The target is an Arm DNA-binding domain-containing protein from Enterobacteriaceae.

Target sequence (residues named without a prefix): MPPEEQKIINNQMIKSLEARSKPYKFSIGRGLFLLVNPTGSKCWRMKYRINGKEKSIAFGTWPDVTIN

Starting antibody Fv (heavy chain H: and light chain L:, each numbered sequentially): VH: QVQLPESGPRLVKPSETLSLTCSVSGESISNEDHHWTWIRQHPGKGLEWIGNILQGGYTFYSPSLKTRLTISIDTSKNQFYLRLNSATAADTAVYYCARLHVVDDDDDDAYLVMDVWGQGTTVTVSS VL: DIVMTQSPLSLPVTPGEPASISCRSSQSHNELGVPIRVDWYLQKPGQSPQLLIYLDSNRYSGVPDRFSGSGSGTYFTLKISRVEAEDVGVYYCMQSTRVPYTFGQGTKVEIK

Computed backbone of the complex, before any changes:
Amino acid sequence: MPPEEQKIINNQMIKSLEARSKPYKFSIGRGLFLLVNPTGSKCWRMKYRINGKEKSIAFGTWPDVTIN
Amino acid sequence: QVQLPESGPRLVKPSETLSLTCSVSGESISNEDHHWTWIRQHPGKGLEWIGNILQGGYTFYSPSLKTRLTISIDTSKNQFYLRLNSATAADTAVYYCARLHVVDDDDDDAYLVMDVWGQGTTVTVSS
Amino acid sequence: DIVMTQSPLSLPVTPGEPASISCRSSQSHNELGVPIRVDWYLQKPGQSPQLLIYLDSNRYSGVPDRFSGSGSGTYFTLKISRVEAEDVGVYYCMQSTRVPYTFGQGTKVEIK
């Protein structure tokens, strides 16, 4: 099984993600991503397709909510 | 028909590790539409969420337990596991595993609900 | 953490009469701007919990239509239009919009 892109993600790497003028996604792999907002907040989400539409599940904001 | 029996030792000594297994039957644990979770219920009290294990192996833990907690999955055995280190009497509870099912309605978000639960297993941490 | 507060904690009922349980969340949205949504579970005596209502008002498959849910913002309600003896147990509201997932304290419904 090939490894997902960016499988080695740690708190230093996440902290280094800079806000931009528009929101952008930083993929973790297997549908999990951080949404980086222009405010600088970094939000854990997982994408899904439901009835042909792409939606996502929100879990919370890094670093208050952590992935393991 | 999906079933989620919990198993493991019913008595755990203080300072030892509480270890439980949830055996998934009736579907593959690798079903991409489903994720897995542990919940517990202390004697005479309400429900407490312990943590999730998502597809891809990602885990989200209750902050109160995360320093002692490991949730893991073995797809070849169709099982997922709970390990809680350094057990104390406060860990005495009925432990449930459950299936997380992705739901939505008219908004732009999706959500997780616990649509199938195991029967529960009582773990006593004596002394 | 999002605190879910149920009222009442104990609800003695007469069969055939309506029942209403409320659930209040400590906030209306999580820090990501996602509205708090409430699920309802019933734990009958000696059983594991079972899902009744999801996302405030959606009845789960196989749940009788005497159960209904409503609410938005910070205030949510579960109603049973005509209580039956099989409806006794502890009802929990829950949010799973933000980790940690949190339950209300439970409402024990019992026959008078």

Every structure and effect described here comes from a computational prediction of the interface, not from a measurement.

## Candidate 1

With H:D107G/H:A110L/L:L32M the modelled interaction gets stronger, and this candidate becomes the template. H:A110 offers only a main-chain hydrogen bond to S56. Leucine keeps that bond and lies against Y48, I50, K55, S56 and I57, although H:H35 and H:D104 lose their packing on Y48 and I50, respectively. H:G107 retains the backbone bond to K55, and L:M32 reaches beyond C43 to A58 and G60. The added nonpolar contact probably helps, but the three contributions cannot be separated.

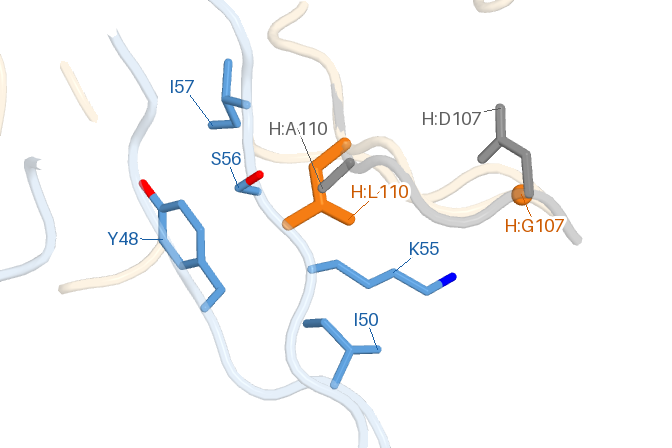
H:A110L and H:D107G beside Y48, I50 and K55 to I57, with old side chains gray, new ones orange and target residues blue. These views use one predicted model apiece and draw its polar contacts as dashes; the discussion ignores those that don't recur across predictions.

## Candidate 2

H:Q55P/L:E31D/L:V34I strengthens the modelled interaction and is carried forward. The shorter L:D31 still hydrogen-bonds to T61, but gives up the packing and backbone bond there and sits near the like-charged D64. H:P55 and L:I34 only graze the target, like their predecessors. Elsewhere, H:E32 gains a backbone bond to Y48 and H:H35 meets F59, while H:Y58 stops packing against G29. These mixed changes do not clearly explain the gain.

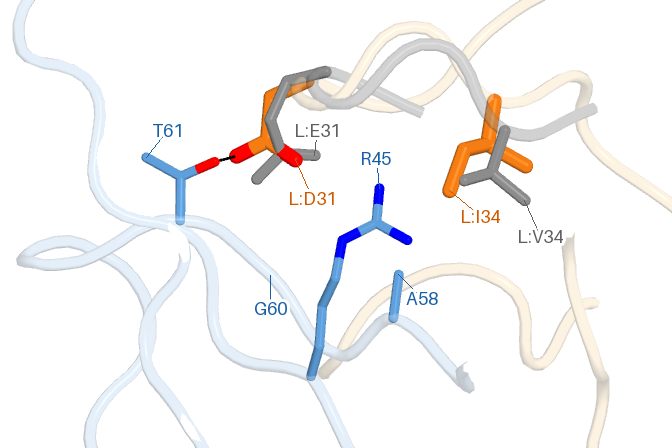
L:E31D and L:V34I near R45, A58, G60 and T61.

## Candidate 3

H:T59P/H:F60P/L:V99L makes the modelled interaction much weaker, so the template stays. No reliable pose emerges. In the template, H:T59 pairs its backbone with N68, H:F60 rests against W44, F59 and V65 to I67, and L:V99 contacts F59 and V65. Proline lacks an amide hydrogen and restricts the backbone, so two in a row plausibly disrupt the pairing, besides removing a well-packed ring.

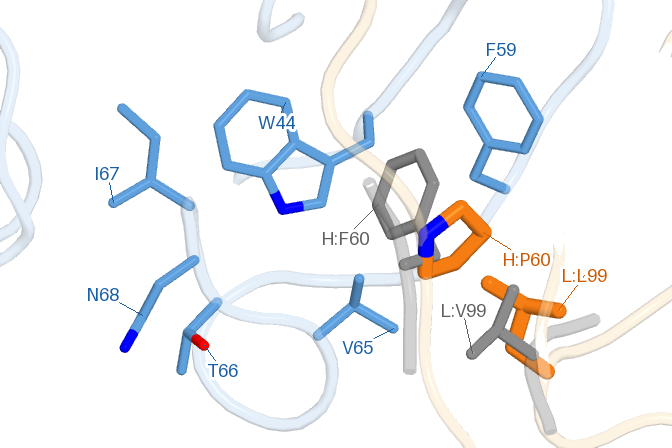
H:F60P and L:V99L with W44, F59 and V65 to N68.

## Candidate 4

After H:D109G/H:L110P, the modelled interaction is weaker. Glycine forfeits the salt bridge to R45. H:P110 still lies along the target strand but cannot donate a backbone hydrogen bond, and both the S56 pairing and the bond from H:G107 to K55 disappear. Those losses seem to outweigh new contacts from H:Y58 to G29 and H:D104 to I50.

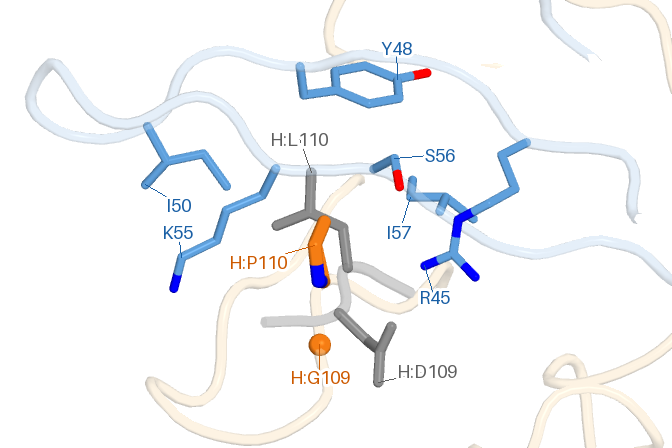
H:L110P and H:D109G alongside R45, Y48, I50 and K55 to I57.

## Candidate 5

H:D33G/H:T59Y/H:L112M also weakens the modelled interaction. Glycine loses only a glancing contact with Y48, H:Y59 keeps the backbone bond to N68 and adds packing there, and H:M112 meets I57 as leucine does. H:Y58 even gains hydrogen bonds to Q6 and G29, so the contacts leave the decline unexplained.

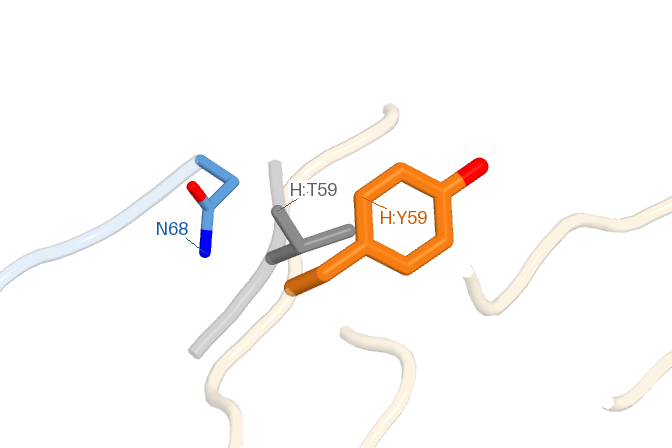
H:T59Y next to N68.

## Candidate 6

The pair H:Y58F/H:L110I gives a weaker modelled interaction. Without its hydroxyl, H:F58 loses the hydrogen bond to the I28 backbone, though its ring adds contacts with G29 and R30. H:I110 keeps the S56 bond but trades I50 for I57, which H:V102 no longer packs against. Either the missing hydroxyl or isoleucine's branching near the backbone could be responsible.

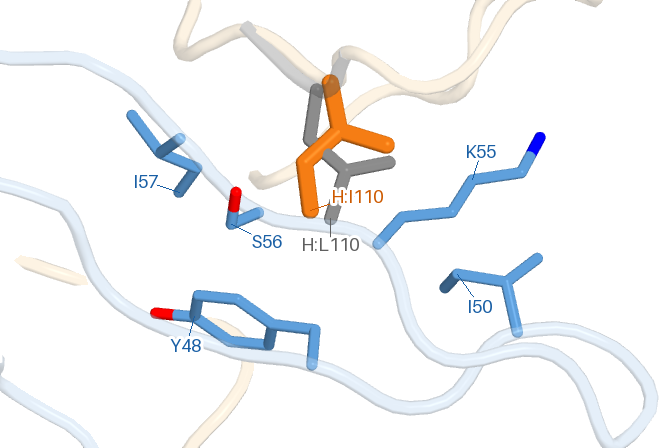
H:L110I against Y48, I50 and K55 to I57.

## Candidate 7

With H:E32V/H:L54F/L:R98L, the modelled interaction gets weaker. H:V32 loses the backbone bond to Y48, and L:L98 cannot replace arginine's salt bridge to D64. H:F54 touches M46 and F59 as leucine does, while H:H35 comes off F59. The lost polar contacts are a likely cost, and the larger ring may add crowding.

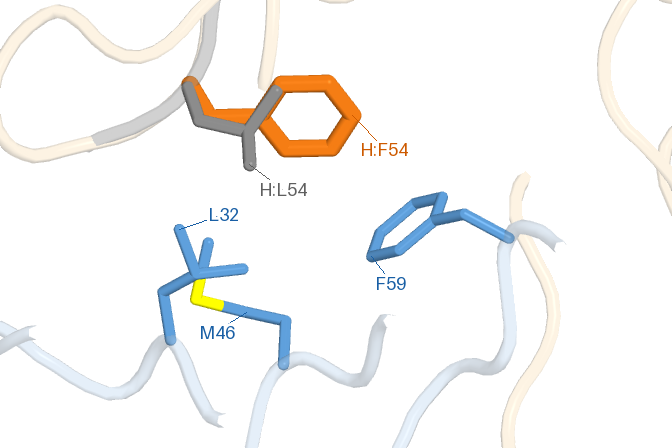
H:L54F among target residues L32, M46 and F59.

## Candidate 8

H:D106G/H:M114I/L:M32S leaves the modelled interaction essentially unchanged, and the template is retained. Neither heavy-chain position has much contact before or after. L:S32 exchanges methionine's packing on C43, A58 and G60 for a hydrogen bond to R45, while H:Y58 and L:D31 gain bonds to the G29 and T61 backbones. The methionine therefore looks replaceable, perhaps because polar contacts compensate.

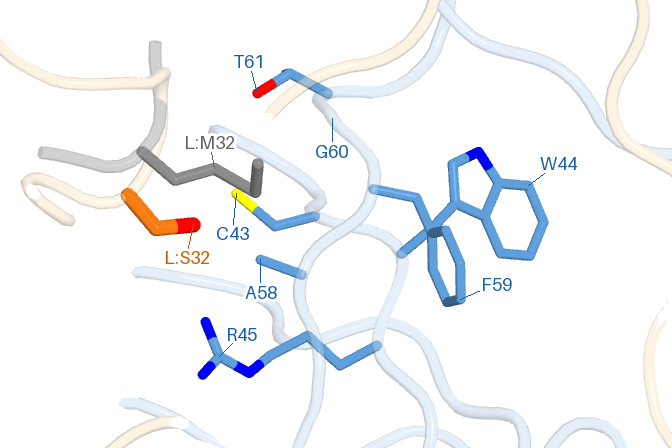
L:M32S near C43 to R45 and A58 to T61.

## Candidate 9

H:L54W/L:R98H weakens the modelled interaction sharply. Tryptophan holds on to M46 but loses leucine's contact with F59, and L:H98 merely brushes F59 instead of pairing with D64. As in candidate 7, a bulkier side chain replaces H:L54 just as the salt bridge goes. The larger drop suggests limited room beside M46 and F59, though neither substitution is tested alone.

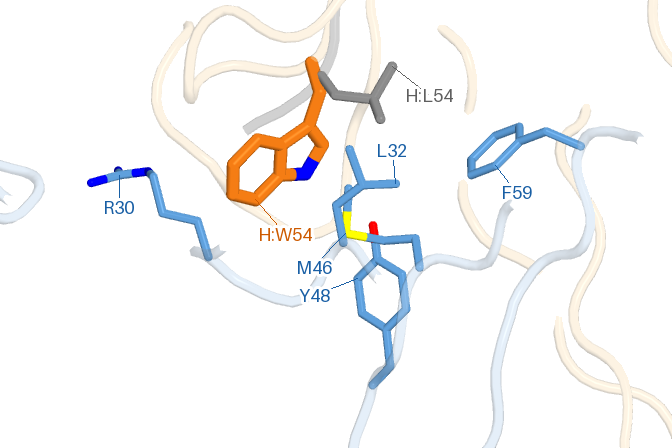
H:L54W with target residues R30, L32, M46, Y48 and F59.

## Candidate 10

For H:L54R/H:L112D/L:D31E, the modelled interaction is far weaker. The complex is too uncertain to read new contacts from it. In the template, H:L54 covers M46 and F59 and H:L112 covers I57, so the likely problem is placing charges against nonpolar surfaces. L:D31E simply restores the starting residue beside T61, making it a less likely cause.

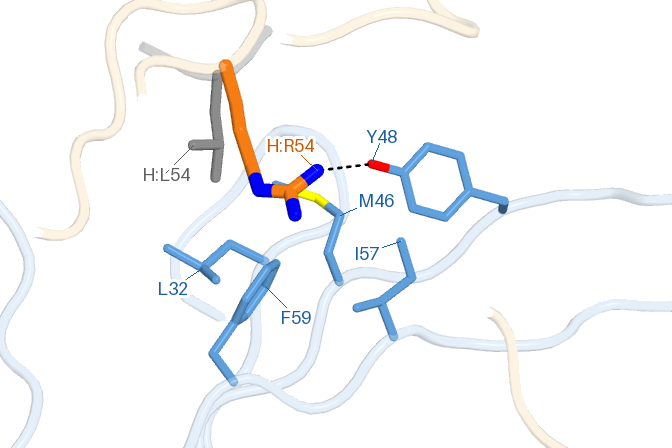
H:L54R amid target residues L32, M46, Y48, I57 and F59.

## Candidate 11

H:T59M/H:G107W/H:L110S yields a weaker modelled interaction. All three positions keep their backbone bonds, to N68, K55 and S56 respectively. Serine, however, packs only against I57, whereas leucine spans Y48, I50, K55 and S56. H:H35 returns to packing on Y48 and H:Y58 adds contacts, apparently without making up the difference. This fits a role for the leucine side chain, although replacing a flexible glycine with tryptophan could also matter.

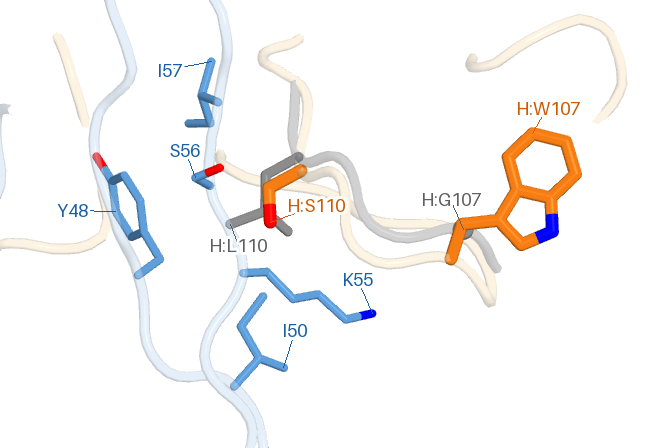
H:L110S and H:G107W beside Y48, I50 and K55 to I57.

## Candidate 12

With H:Y58R/H:F60N/H:Y111W, the modelled interaction becomes much weaker. The antibody cannot be placed with confidence. H:Y111 only skims I57 in the template, but H:Y58 engages I28 and L32, and H:F60 covers the patch around W44, F59 and V65. Exchanging both of those rings for polar side chains probably strips away central hydrophobic packing.

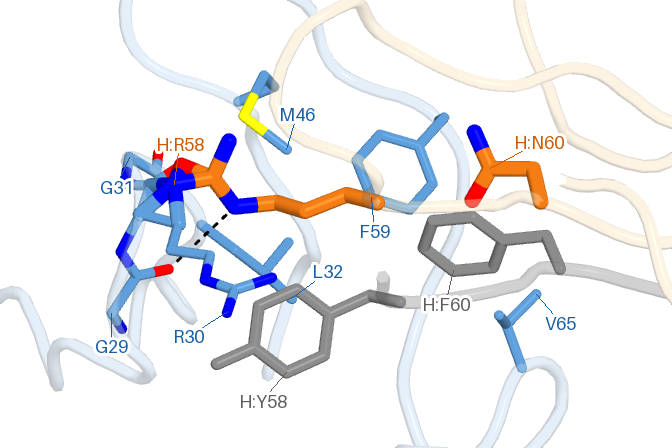
H:Y58R and H:F60N with target residues G29 to L32, M46, F59 and V65.

## Candidate 13

H:D109H/H:L112I makes no appreciable difference to the modelled interaction and is not kept. Histidine loses the R45 salt bridge, while isoleucine preserves the contact with I57. That salt bridge thus appears dispensable, which points toward the proline as the main liability in candidate 4.

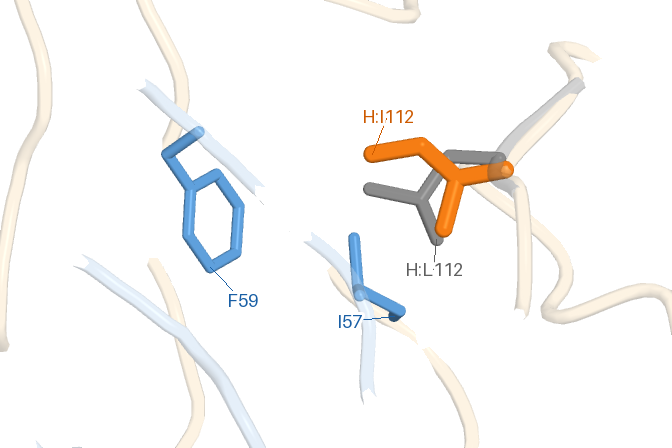
H:L112I next to I57 and F59.

## Candidate 14

H:Y58G/H:V102Y/L:D31Q greatly weakens the modelled interaction. With no trustworthy pose, the explanation rests on the template. Glycine removes the side chain that engages I28 and L32, and tyrosine may be too large for valine's place against Y48 and I57. Glutamine could in principle still hydrogen-bond to T61.

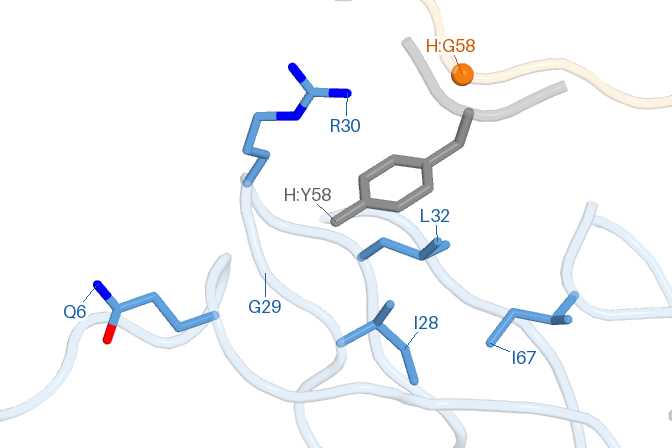
H:Y58G near target residues Q6, I28 to R30, L32 and I67.

## Candidate 15

Under H:T59I/L:I34V the modelled interaction holds about level, so the template stands. H:I59 keeps the N68 bond, which needs only the main chain, and L:V34 grazes R45 and A58 as isoleucine does. H:Y58 picks up Q6 and I9, and L:M32 meets F59 as H:H35 leaves it. Both positions appear to tolerate these swaps, suggesting that L:V34I contributes little in candidate 2.

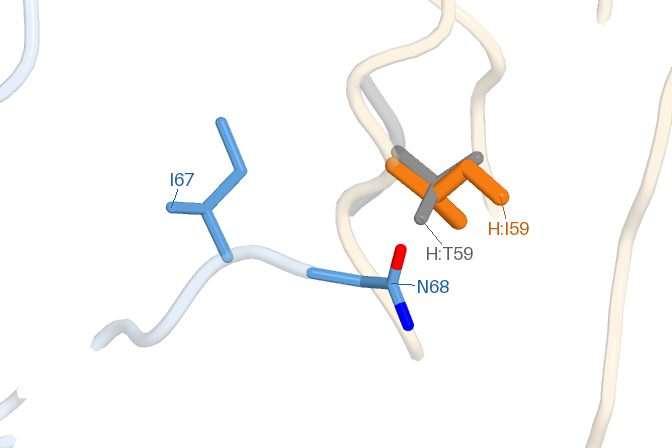
H:T59I beside I67 and N68.

## Candidate 16

H:E32R/L:V99L makes the modelled interaction stronger, and both substitutions are kept. H:R32 preserves the backbone bond to Y48, while L:L99 retains valine's backbone pairing with F59 and packing against F59 and V65. The unchanged contacts do not explain the gain. Leucine may fill its space better, or arginine may offset the acidity of the heavy-chain loops. Since L:V99L is accommodated here, the prolines are the likelier cause of the drop in candidate 3.

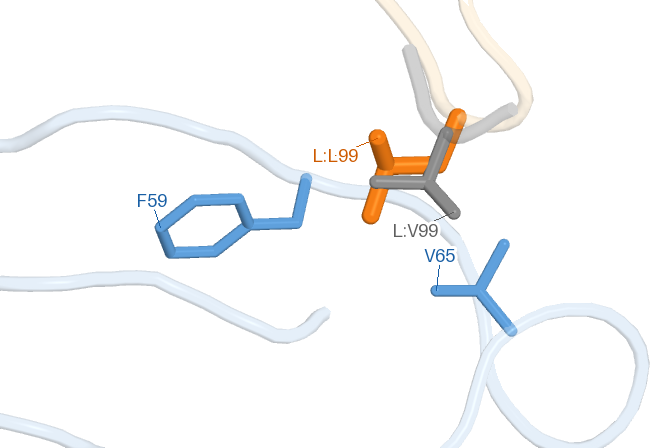
L:V99L against F59 and V65.

## The final design

Candidate 16 is the best overall, with a much stronger modelled interaction than the starting antibody. It carries H:E32R/H:Q55P/H:D107G/H:A110L and L:E31D/L:L32M/L:V34I/L:V99L.

Final sequences: VH: QVQLPESGPRLVKPSETLSLTCSVSGESISNRDHHWTWIRQHPGKGLEWIGNILPGGYTFYSPSLKTRLTISIDTSKNQFYLRLNSATAADTAVYYCARLHVVDDDGDDLYLVMDVWGQGTTVTVSS VL: DIVMTQSPLSLPVTPGEPASISCRSSQSHNDMGIPIRVDWYLQKPGQSPQLLIYLDSNRYSGVPDRFSGSGSGTYFTLKISRVEAEDVGVYYCMQSTRLPYTFGQGTKVEIK

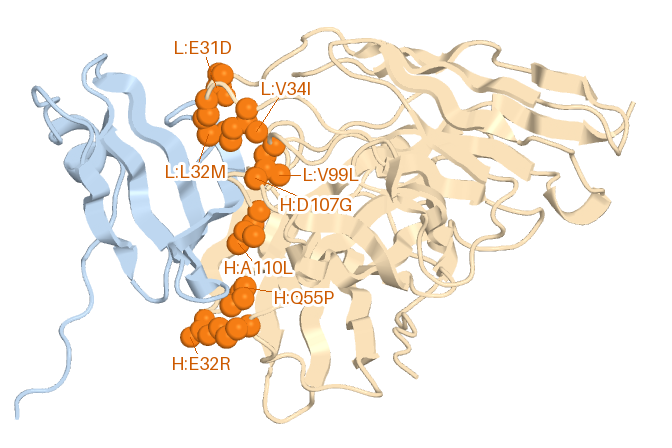
The whole final complex, with the target pale blue, the binder pale orange and side chains that differ from the start as orange spheres.

## What the target wants

The predictions favor hydrophobic packing across the target's strands, held in register by backbone hydrogen bonds. Because substitutions always come in groups, preferences at single positions remain inferences.

In CDR-H2, they favor aromatic rings: H:Y58 against I28 and L32, with its hydroxyl available to the target backbone, and H:F60 against W44, F59 and V65. A medium aliphatic side chain, H:L54, suits M46 and F59. In CDR-H3, H:L110 combines broad packing over Y48, I50 and K55 to I57 with backbone pairing to S56, supported by a compact H:V102 and leucine or isoleucine at H:112. In CDR-L3, the favored arrangement has L:L99 on F59 and V65 and L:R98 paired with D64.

There appears to be more freedom at L:32, L:34 and H:109, and H:59 accepts isoleucine with its N68 bond intact. The predictions argue against proline where the backbone pairs with the target (H:59 and H:110), charge at H:54 or H:112, large rings at H:54 or H:102, and removal of the aromatic side chains at H:58 and H:60.